# Shaping a nanobody against ribosomal protein uL29

A surface rich in arginine and lysine poses a chemical problem: acidic partners can form salt bridges with it, but must shed water to do so. The site considered here, on large ribosomal subunit protein uL29 from the FCB group, is mostly helical and mixes such basic residues with nonpolar ones. A binder must balance charge pairing against hydrophobic packing.

Target sequence: MKPHEIRELSDEEIRKRIQELKENLANLKFQAAIGGQVQNPVQVRYIRKDIARMKTILRIRELQAKQPSKSIEESKQ

Starting nanobody (VHH): EVQLLESGGGLVQPGGSLRLSCAASGRTSYIVSMAWFRQAPGKERELVSEIFDDGEIDYADSVKGRFTISRDNSKNTLYLQMNSLKPEDTAVYYCNAEVMRDYDPYEYWGQGTLVTVSS

Here is the predicted structure of the unmutated complex.
Amino acid sequence: MKPHEIRELSDEEIRKRIQELKENLANLKFQAAIGGQVQNPVQVRYIRKDIARMKTILRIRELQAKQPSKSIEESKQ
Amino acid sequence: EVQLLESGGGLVQPGGSLRLSCAASGRTSYIVSMAWFRQAPGKERELVSEIFDDGEIDYADSVKGRFTISRDNSKNTLYLQMNSLKPEDTAVYYCNAEVMRDYDPYEYWGQGTLVTVSS
């Protein structure tokens, strides 16, 4: 999912999407375990990346809600 | 801007061990993942191991059981413990990080550190 598409989602929609991606990942891992091989290792990496990016966005939104004036000056981190 | 600085490479005999470090500095507030890649002469760069912000870890099959990735979040430092080294592990090892700034992911690479496994 692209960053501008995620920007339009609510926090709850993002959390739901993370859960769906985790379930998809768990199913891919299970299929690999019973068949002895991961169908597509690149696909697994993309899913993990998407989950990690969405979690990071939730954290950014949380910090912005606490300090909205400071989030404009993020270059000072 | 994020800077990645690798260290710990060198010459080692088969069966030996090395520990690589990668120090991340700069705007590192929202690291999505960090990874080690390697490139042997005449081969494409390949993923060795990756650690994600949620603590999930992946290893290439060729290094499972011999290599251990870890991260010290307090120092933004990535480690790769390489045990039972083989000549096939000879490569330039690169540190990689993905960092979110706002909603955009940015990818950063180190310059690499050479690991040579030879008798």
């Amino acid at each position: 999912m692209k960053p501008h598409e995620i920007r339009e989602l609510s926090d709850e929609e993002i959390r739901k999407r993370i859960q769906e991606l985790k379930e998809n990942l768990a199913n891919l891992k299970f299929q690999a375990a019973i068949g002895g091989q991961v169908q597509n290792p690149v696909q697994v990496r993309y899913i993990r990346k998407d989950i990690a990016r969405m979690k990071t966005i939730l954290r950014i939104r949380e910090l912005q809600a606490k300090q909205p004036s400071k989030s404009i000056e993020e270059s000072k981190q | 801007e994020v800077q990645l600085l690798e260290s710990g490479g060198g010459l080692v005999q088969p069966g030996g061990s090395l520990r690589l470090s990668c120090a991340a500095s700069g705007r590192t507030s929202y690291i999505v993942s960090m990874a080690w890649f390697r490139q042997a002469p005449g081969k494409e760069r390949e993923l060795v191991s990756e650690i994600f912000d949620d603590g999930e870890i992946d290893y290439a099959d060729s290094v499972k059981g011999r290599f251990t990735i870890s991260r010290d979040n307090s120092k933004n430092t990535l480690y790769l413990q390489m045990n039972s080294l083989k000549p096939e592990d000879t490569a330039v090892y690169y540190c990689n990080a993905e960092v979110m700034r706002d909603y955009d992911p940015y990818e950063y690479w180190g310059q690499g550190t050479l690991v040579t496994v030879s008798s």

Residues are numbered sequentially along each chain, not by an antibody scheme, and substitutions always refer to the binder. All structures are computed, and every effect comes from comparing predicted interfaces rather than from measurement. Each variant is built on, and compared with, the best design so far, called the working design.

## 1. D54Y

Bearing the D54Y substitution, the binder is predicted to bind with about unchanged strength. In CDR2, D54 forms a salt bridge with target K55, whereas tyrosine lies against target I51, A52 and K55. The added packing may offset the lost charge pair. The starting sequence remains the working design.

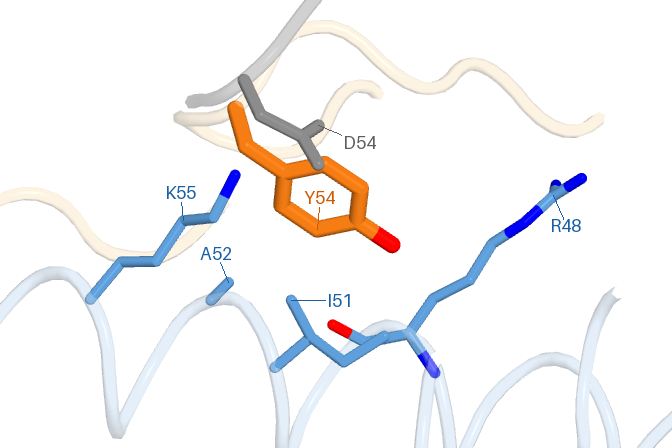
D54Y beside target I51, A52 and K55, with the old side chain gray, the new one orange and target residues blue. Here and below, any dashes link polar atoms that lie close in one sampled model; the discussion ignores those that don't recur across predictions.

## 2. F52E and E56K

Incorporating F52E and E56K is expected to reduce affinity. The CDR2 ring of F52 covers target R48, K49 and A52; glutamate pairs with R48 but leaves K49. Meanwhile, lysine at 56 forfeits the salt bridge to target R48. Lost nonpolar surface and added positive charge could each contribute, and neither substitution is kept.

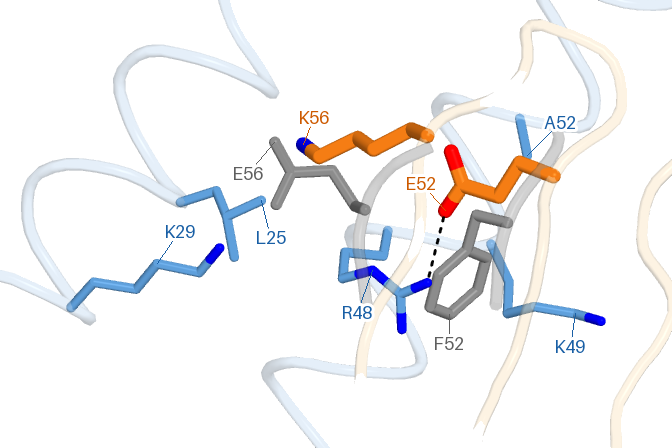
F52E and E56K near target R48, K49 and A52.

## 3. Y30E

Modelled binding after Y30E is on par with that of the working design. The CDR1 tyrosine rests against target I60 and L63, while glutamate reaches only I60. Elsewhere, binder D102 gains a salt bridge and backbone hydrogen bond to target R7, which may compensate. Y30 stays.

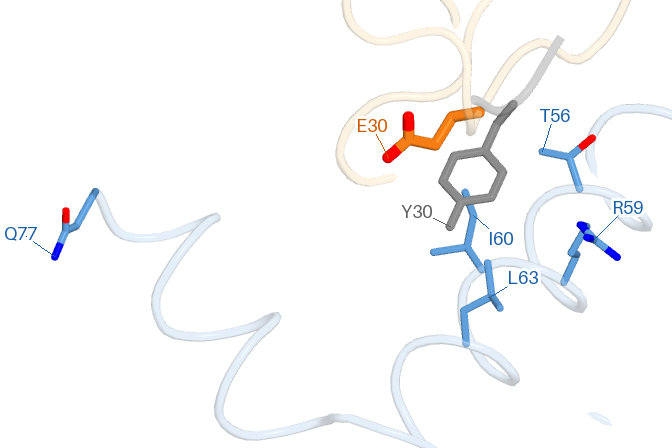
Y30E beside target I60 and L63.

## 4. E56W, N96Q and M100V

Here E56W, N96Q and M100V lower predicted binding. Tryptophan lies against target K29 and R48, but the salt bridges from binder positions 56 and 58 to R48 disappear. In CDR3, valine keeps methionine's contact with target T56 but misses I57; position 96 makes no lasting contact either way. Poorer charge pairing and shorter reach are plausible causes, and the set is discarded.

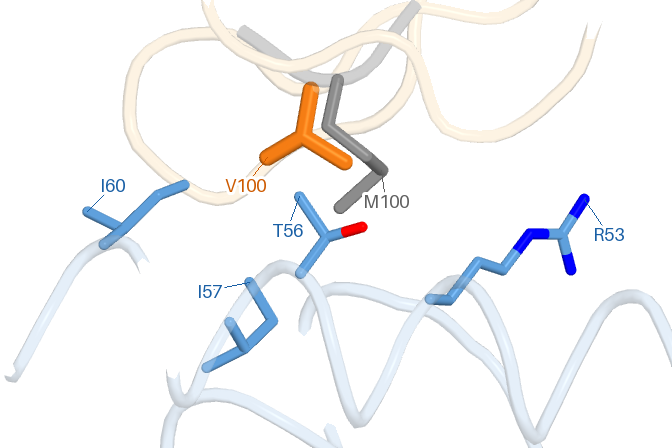
M100V near target T56 and I57.

## 5. F52W and Y103M

With F52W and Y103M, the binder has much the same predicted strength. Tryptophan extends the contacts of F52 to target R45. In CDR3, methionine retains target R7 and I57 and adds I60, but loses tyrosine's hydrogen bond to R61. The binder also settles differently, obscuring the individual effects. The working design is unchanged.

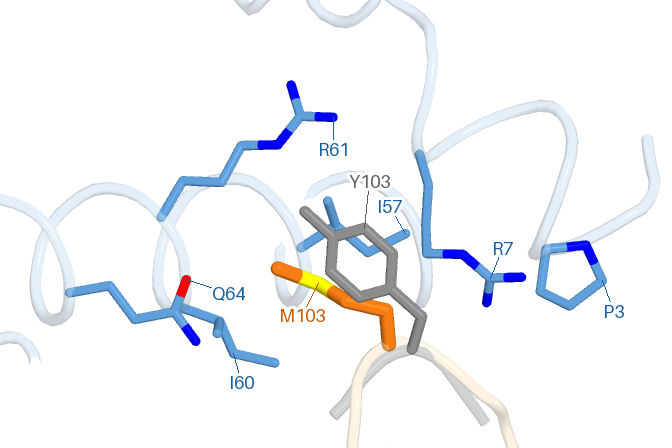
Y103M among target R7, I57, I60 and R61.

## 6. D102N and P105Q

Incorporating D102N and P105Q should not appreciably alter computed affinity. Position 102 only grazes target R7 as either residue. Glutamine at 105 meets target P3 and R53 more fully than proline does, without evident benefit. Neither CDR3 substitution is carried forward.

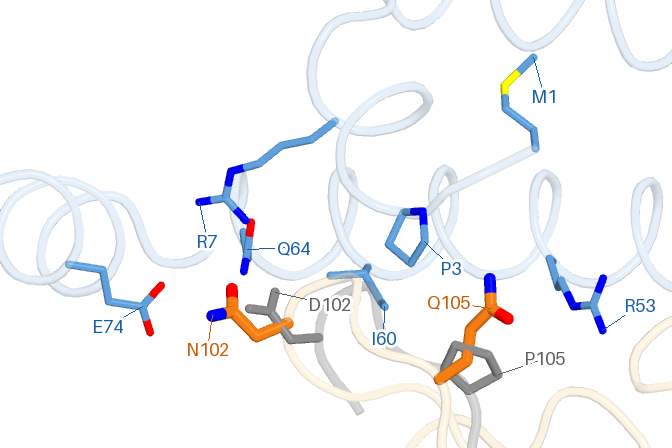
P105Q and D102N near target P3, R7 and R53.

## 7. I57Y and M100D

Predicted binding after I57Y and M100D is worse than that of the working design. The variant cannot be placed reliably, so its contacts are unknown. Binder I57 only brushes target R48, whereas M100 lies against target T56 and I57. Burying aspartate there would probably be costly, although its effect is not isolated. Both are dropped.

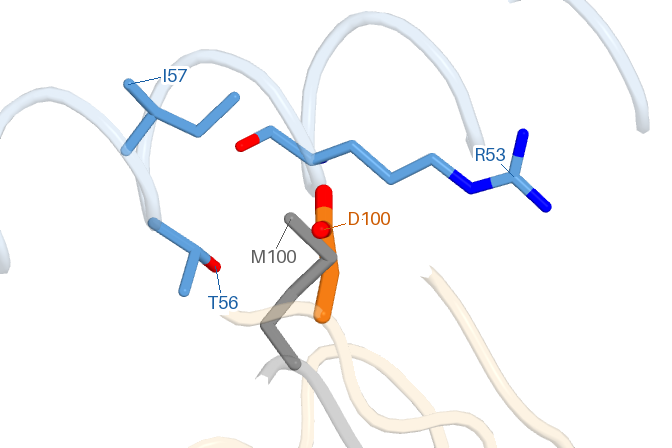
M100D near target T56 and I57, with the variant laid onto the earlier design's pose.

## 8. R27Y, Y30N and E50W

Here R27Y, Y30N and E50W sharply lower predicted binding, and no dependable binding geometry emerges. Binder R27 is marginal to the interface, but Y30 covers target I60 and L63, and E50 pairs with target R45 and K49. Replacing that CDR2 acid with a bulky ring is a plausible, unproven cause. The variant is set aside.

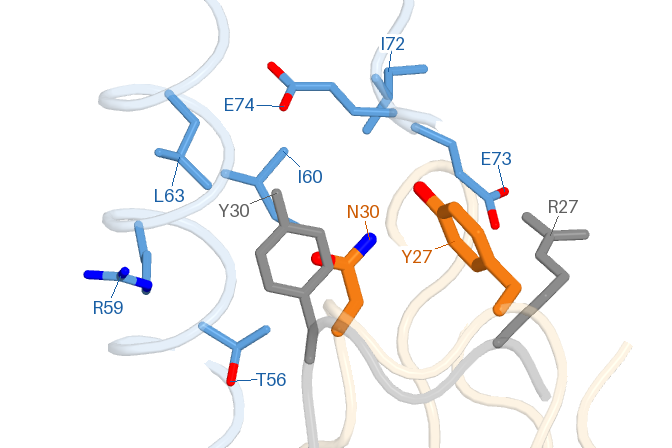
Y30N and R27Y near target I60, L63 and E74.

## 9. D54P and R101H

Bearing D54P and R101H, the binder is predicted to bind more strongly. Proline gives up the salt bridge to target K55 and only skims it, while position 101 has no persistent contact before or after. Binder Y103 gains target I60 and moves its hydrogen bond from R61 to Q64. Proline might stiffen CDR2, but the contacts do not clearly explain the gain. This variant becomes the working design.

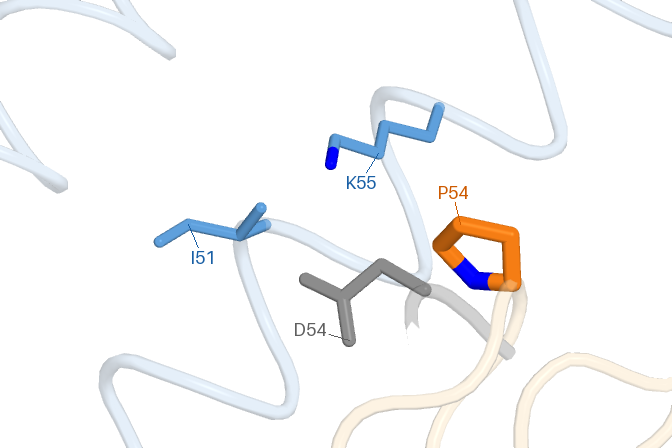
D54P beside target I51 and K55.

## 10. Y30V and F52L

Incorporating Y30V and F52L is expected to reduce affinity. Valine keeps target I60 but loses L63, and leucine keeps target R48 and K49 but loses A52. Binder Y103 also leaves target I60 and Q64. New salt bridges from binder D53 to target R59 and from binder D102 to target R7 apparently cannot repay the lost packing. The aromatic residues stay.

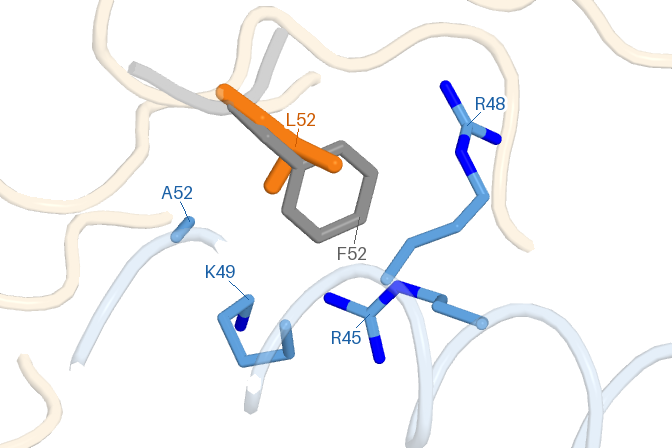
F52L among target R48, K49 and A52.

## 11. F52L and P54A

Modelled binding after F52L and P54A is worse than that of the working design. Leucine now holds only target R48, and alanine loses proline's light contact with target K55. Both variants containing F52L lose target A52, suggesting that a broad ring fits better, though neither tests it alone. F52 and P54 are retained.

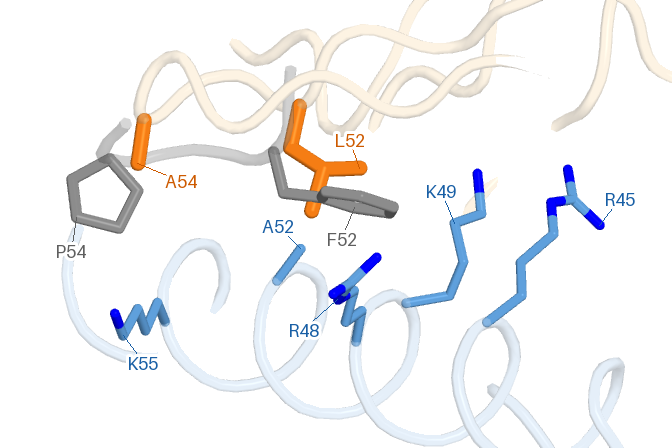
F52L and P54A near target R48, A52 and K55.

## 12. D53H

Here D53H raises predicted binding. The CDR2 aspartate hardly reaches target A52, K55 and T56, whereas histidine sits against K55, T56 and R59. Binder D102 also gains a backbone hydrogen bond to target R7. The ring probably fills space that the short acid leaves open, so even basic neighbors need not call for negative charge. H53 joins the working design.

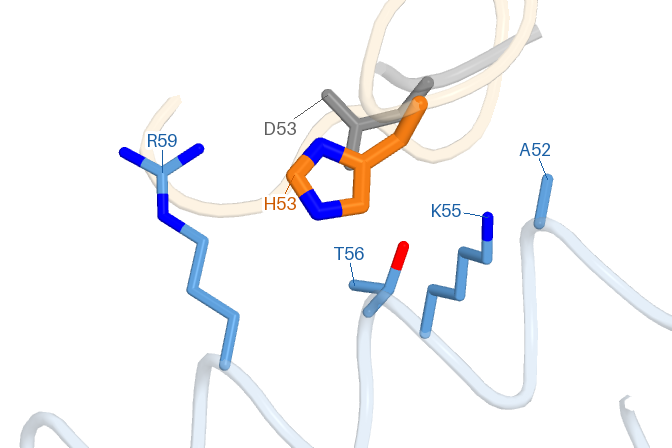
D53H beside target K55, T56 and R59.

## 13. V32Y and E98D

Carrying V32Y and E98D, the binder is predicted to bind far less strongly. In CDR1, valine fits against target A52, R53 and T56; tyrosine loses T56, as do binder H53 and M100. In CDR3, aspartate keeps the salt bridge to target K49 but loses the one to R53. The ring may be too bulky and the acid too short. Neither is adopted.

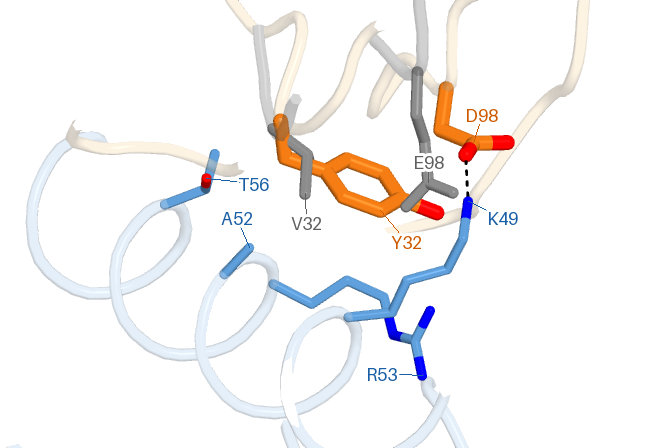
V32Y and E98D among target K49, A52, R53 and T56.

## 14. Y30F, E50D and E56L

Incorporating Y30F, E50D and E56L is expected to reduce affinity greatly. Phenylalanine contacts target I60 without L63, aspartate pairs with target K49 without R45, and leucine touches target R48 but cannot pair with it. The binder repositions, and its S33 loses a hydrogen bond to target K49. Weakened charge pairing is a likely contributor. The working design stands.

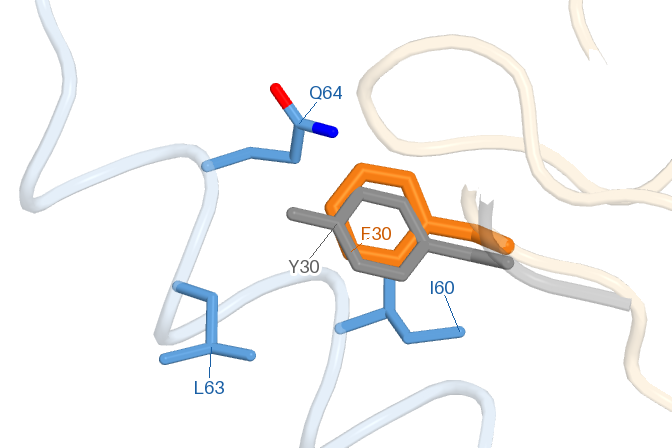
Y30F near target I60 and L63, with the old binder laid onto the new pose.

## 15. Y30F, H101R and D104Q

Predicted binding after Y30F, H101R and D104Q is better than that of the working design. Phenylalanine keeps target I60 and L63 and adds E74, which the restored R101 just reaches. Glutamine exchanges a salt bridge with target R7 for packing against P3, and binder Y103 regains its hydrogen bond to target R61. Credit cannot be divided, but Y30F alone seems unlikely to explain the preceding loss. All three are carried forward.

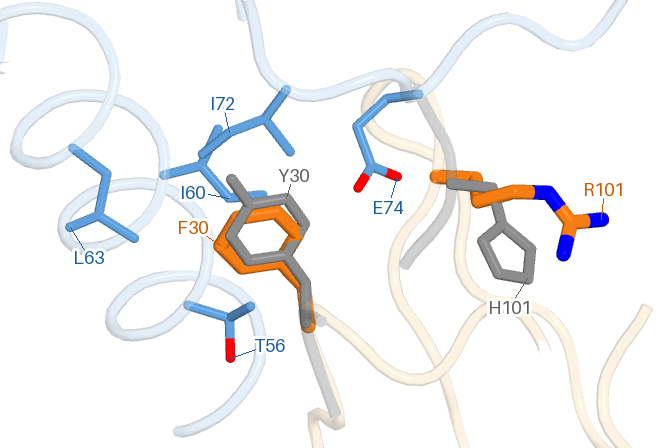
Y30F and H101R near target I60, L63 and E74.

## 16. S29A

Here S29A keeps predicted binding steady. The CDR1 serine merely brushes target E74, and alanine makes no lasting contact, so the hydroxyl seems to contribute little. S29 remains.

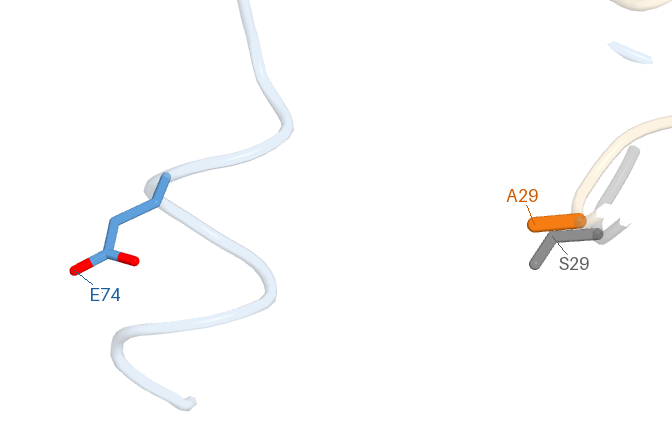
S29A near target E74.

## 17. T28I

Bearing T28I, the binder is modelled to bind about as strongly as before. Neither side chain at this CDR1 position engages the target consistently, so the added hydrophobic surface has no partner. T28 remains.

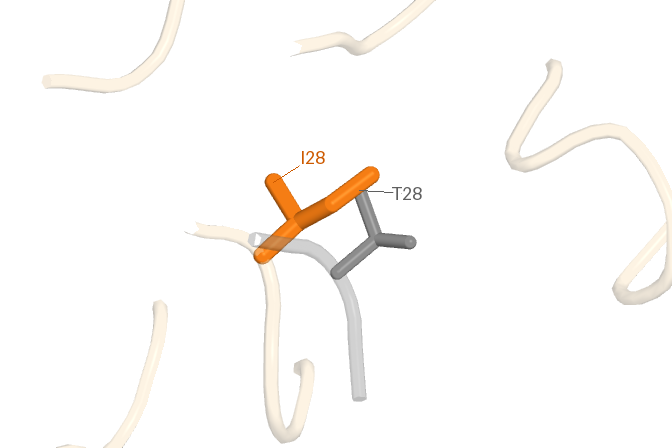
T28I, with no target residue close enough to be drawn.

## 18. S33R, N96R and D102N

Incorporating S33R, N96R and D102N is expected to reduce affinity severely, and the complex cannot be modelled with confidence. Binder S33 hydrogen-bonds to target K49, and N96 lies close to target R45, so arginines could bring crowding and repulsion. Peripheral D102N, tolerated in variant 6, is a less likely cause. None is kept.

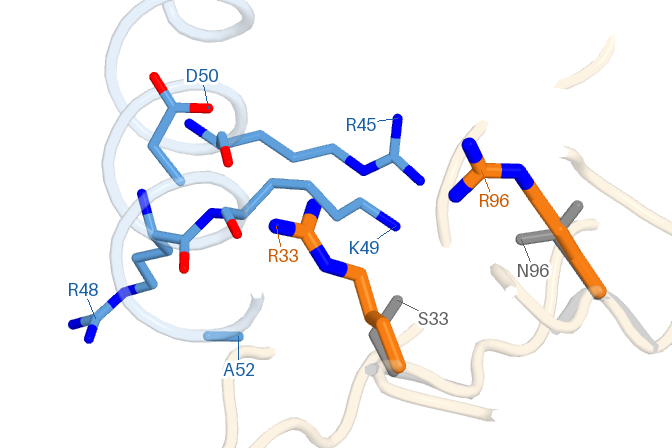
S33R and N96R near target R45 and K49, with the variant laid onto the earlier design's pose.

## 19. F30S and Y103L

Modelled binding after F30S and Y103L is worse than that of the working design. Serine retains only target I60. Leucine retains only target R7, giving up P3, I6, I57 and the hydrogen bond to R61. Earlier variants tolerate nonaromatic residues at each position, so lost reach may matter more than aromaticity itself. Both substitutions are rejected.

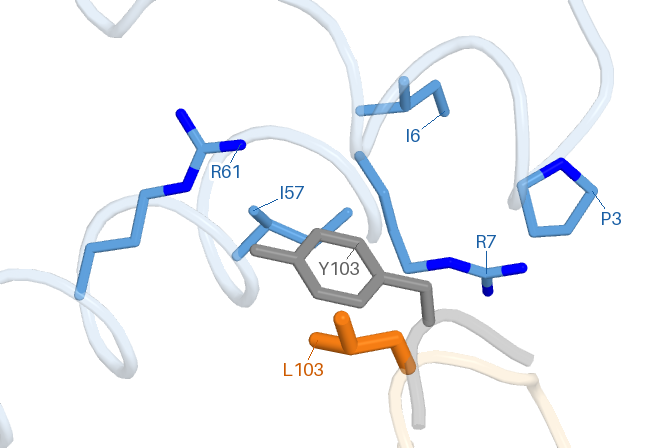
Y103L among target P3, I6, R7, I57 and R61.

## What the target asks of a binder

The best design is variant 15, which differs from the start by Y30F, D53H, D54P and D104Q. Its predicted binding is far better than the starting design's, with moderate confidence in the modelled interface.

Final sequence: EVQLLESGGGLVQPGGSLRLSCAASGRTSFIVSMAWFRQAPGKERELVSEIFHPGEIDYADSVKGRFTISRDNSKNTLYLQMNSLKPEDTAVYYCNAEVMRDYQPYEYWGQGTLVTVSS

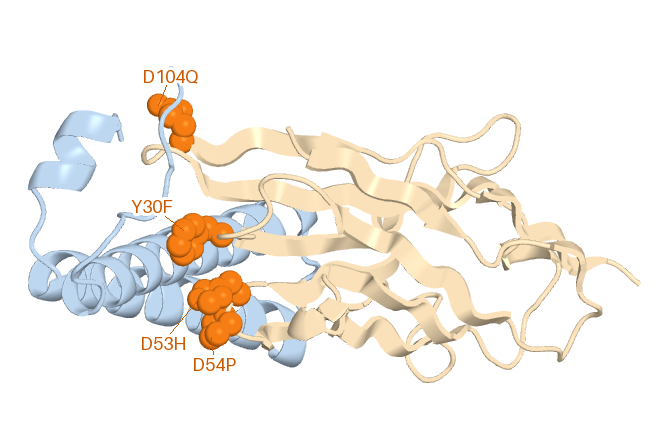
The final complex, with the target pale blue, the binder pale orange and side chains that differ from the start as orange spheres.

The predictions favor acids facing the target's basic cluster: binder E50 for target R45 and K49, E56 and D58 for R48, and E98 for K49 and R53. Small residues suit the center, where binder V32 meets target A52, R53 and T56, and binder S33 hydrogen-bonds to target K49.

Around these, the models favor side chains that cover the helices. Binder F52 spans target R48, K49 and A52; H53 and P54 meet target K55; F30 covers target I60 and L63; and flexible M100 reaches target T56, I57 and I60. Binder Y103 adds packing near the target's N-terminus and a hydrogen bond to R61. Acids at binder positions 53, 54 and 104 appear dispensable, and positions 28 and 29 matter little.

The changes to avoid, inferred mostly from combined substitutions, are shortening or removing the central glutamates, adding bulk at 32 or 33, placing positive charge against the basic cluster, and shrinking the side chains at 52, 100 and 103 so that they cover less of the target.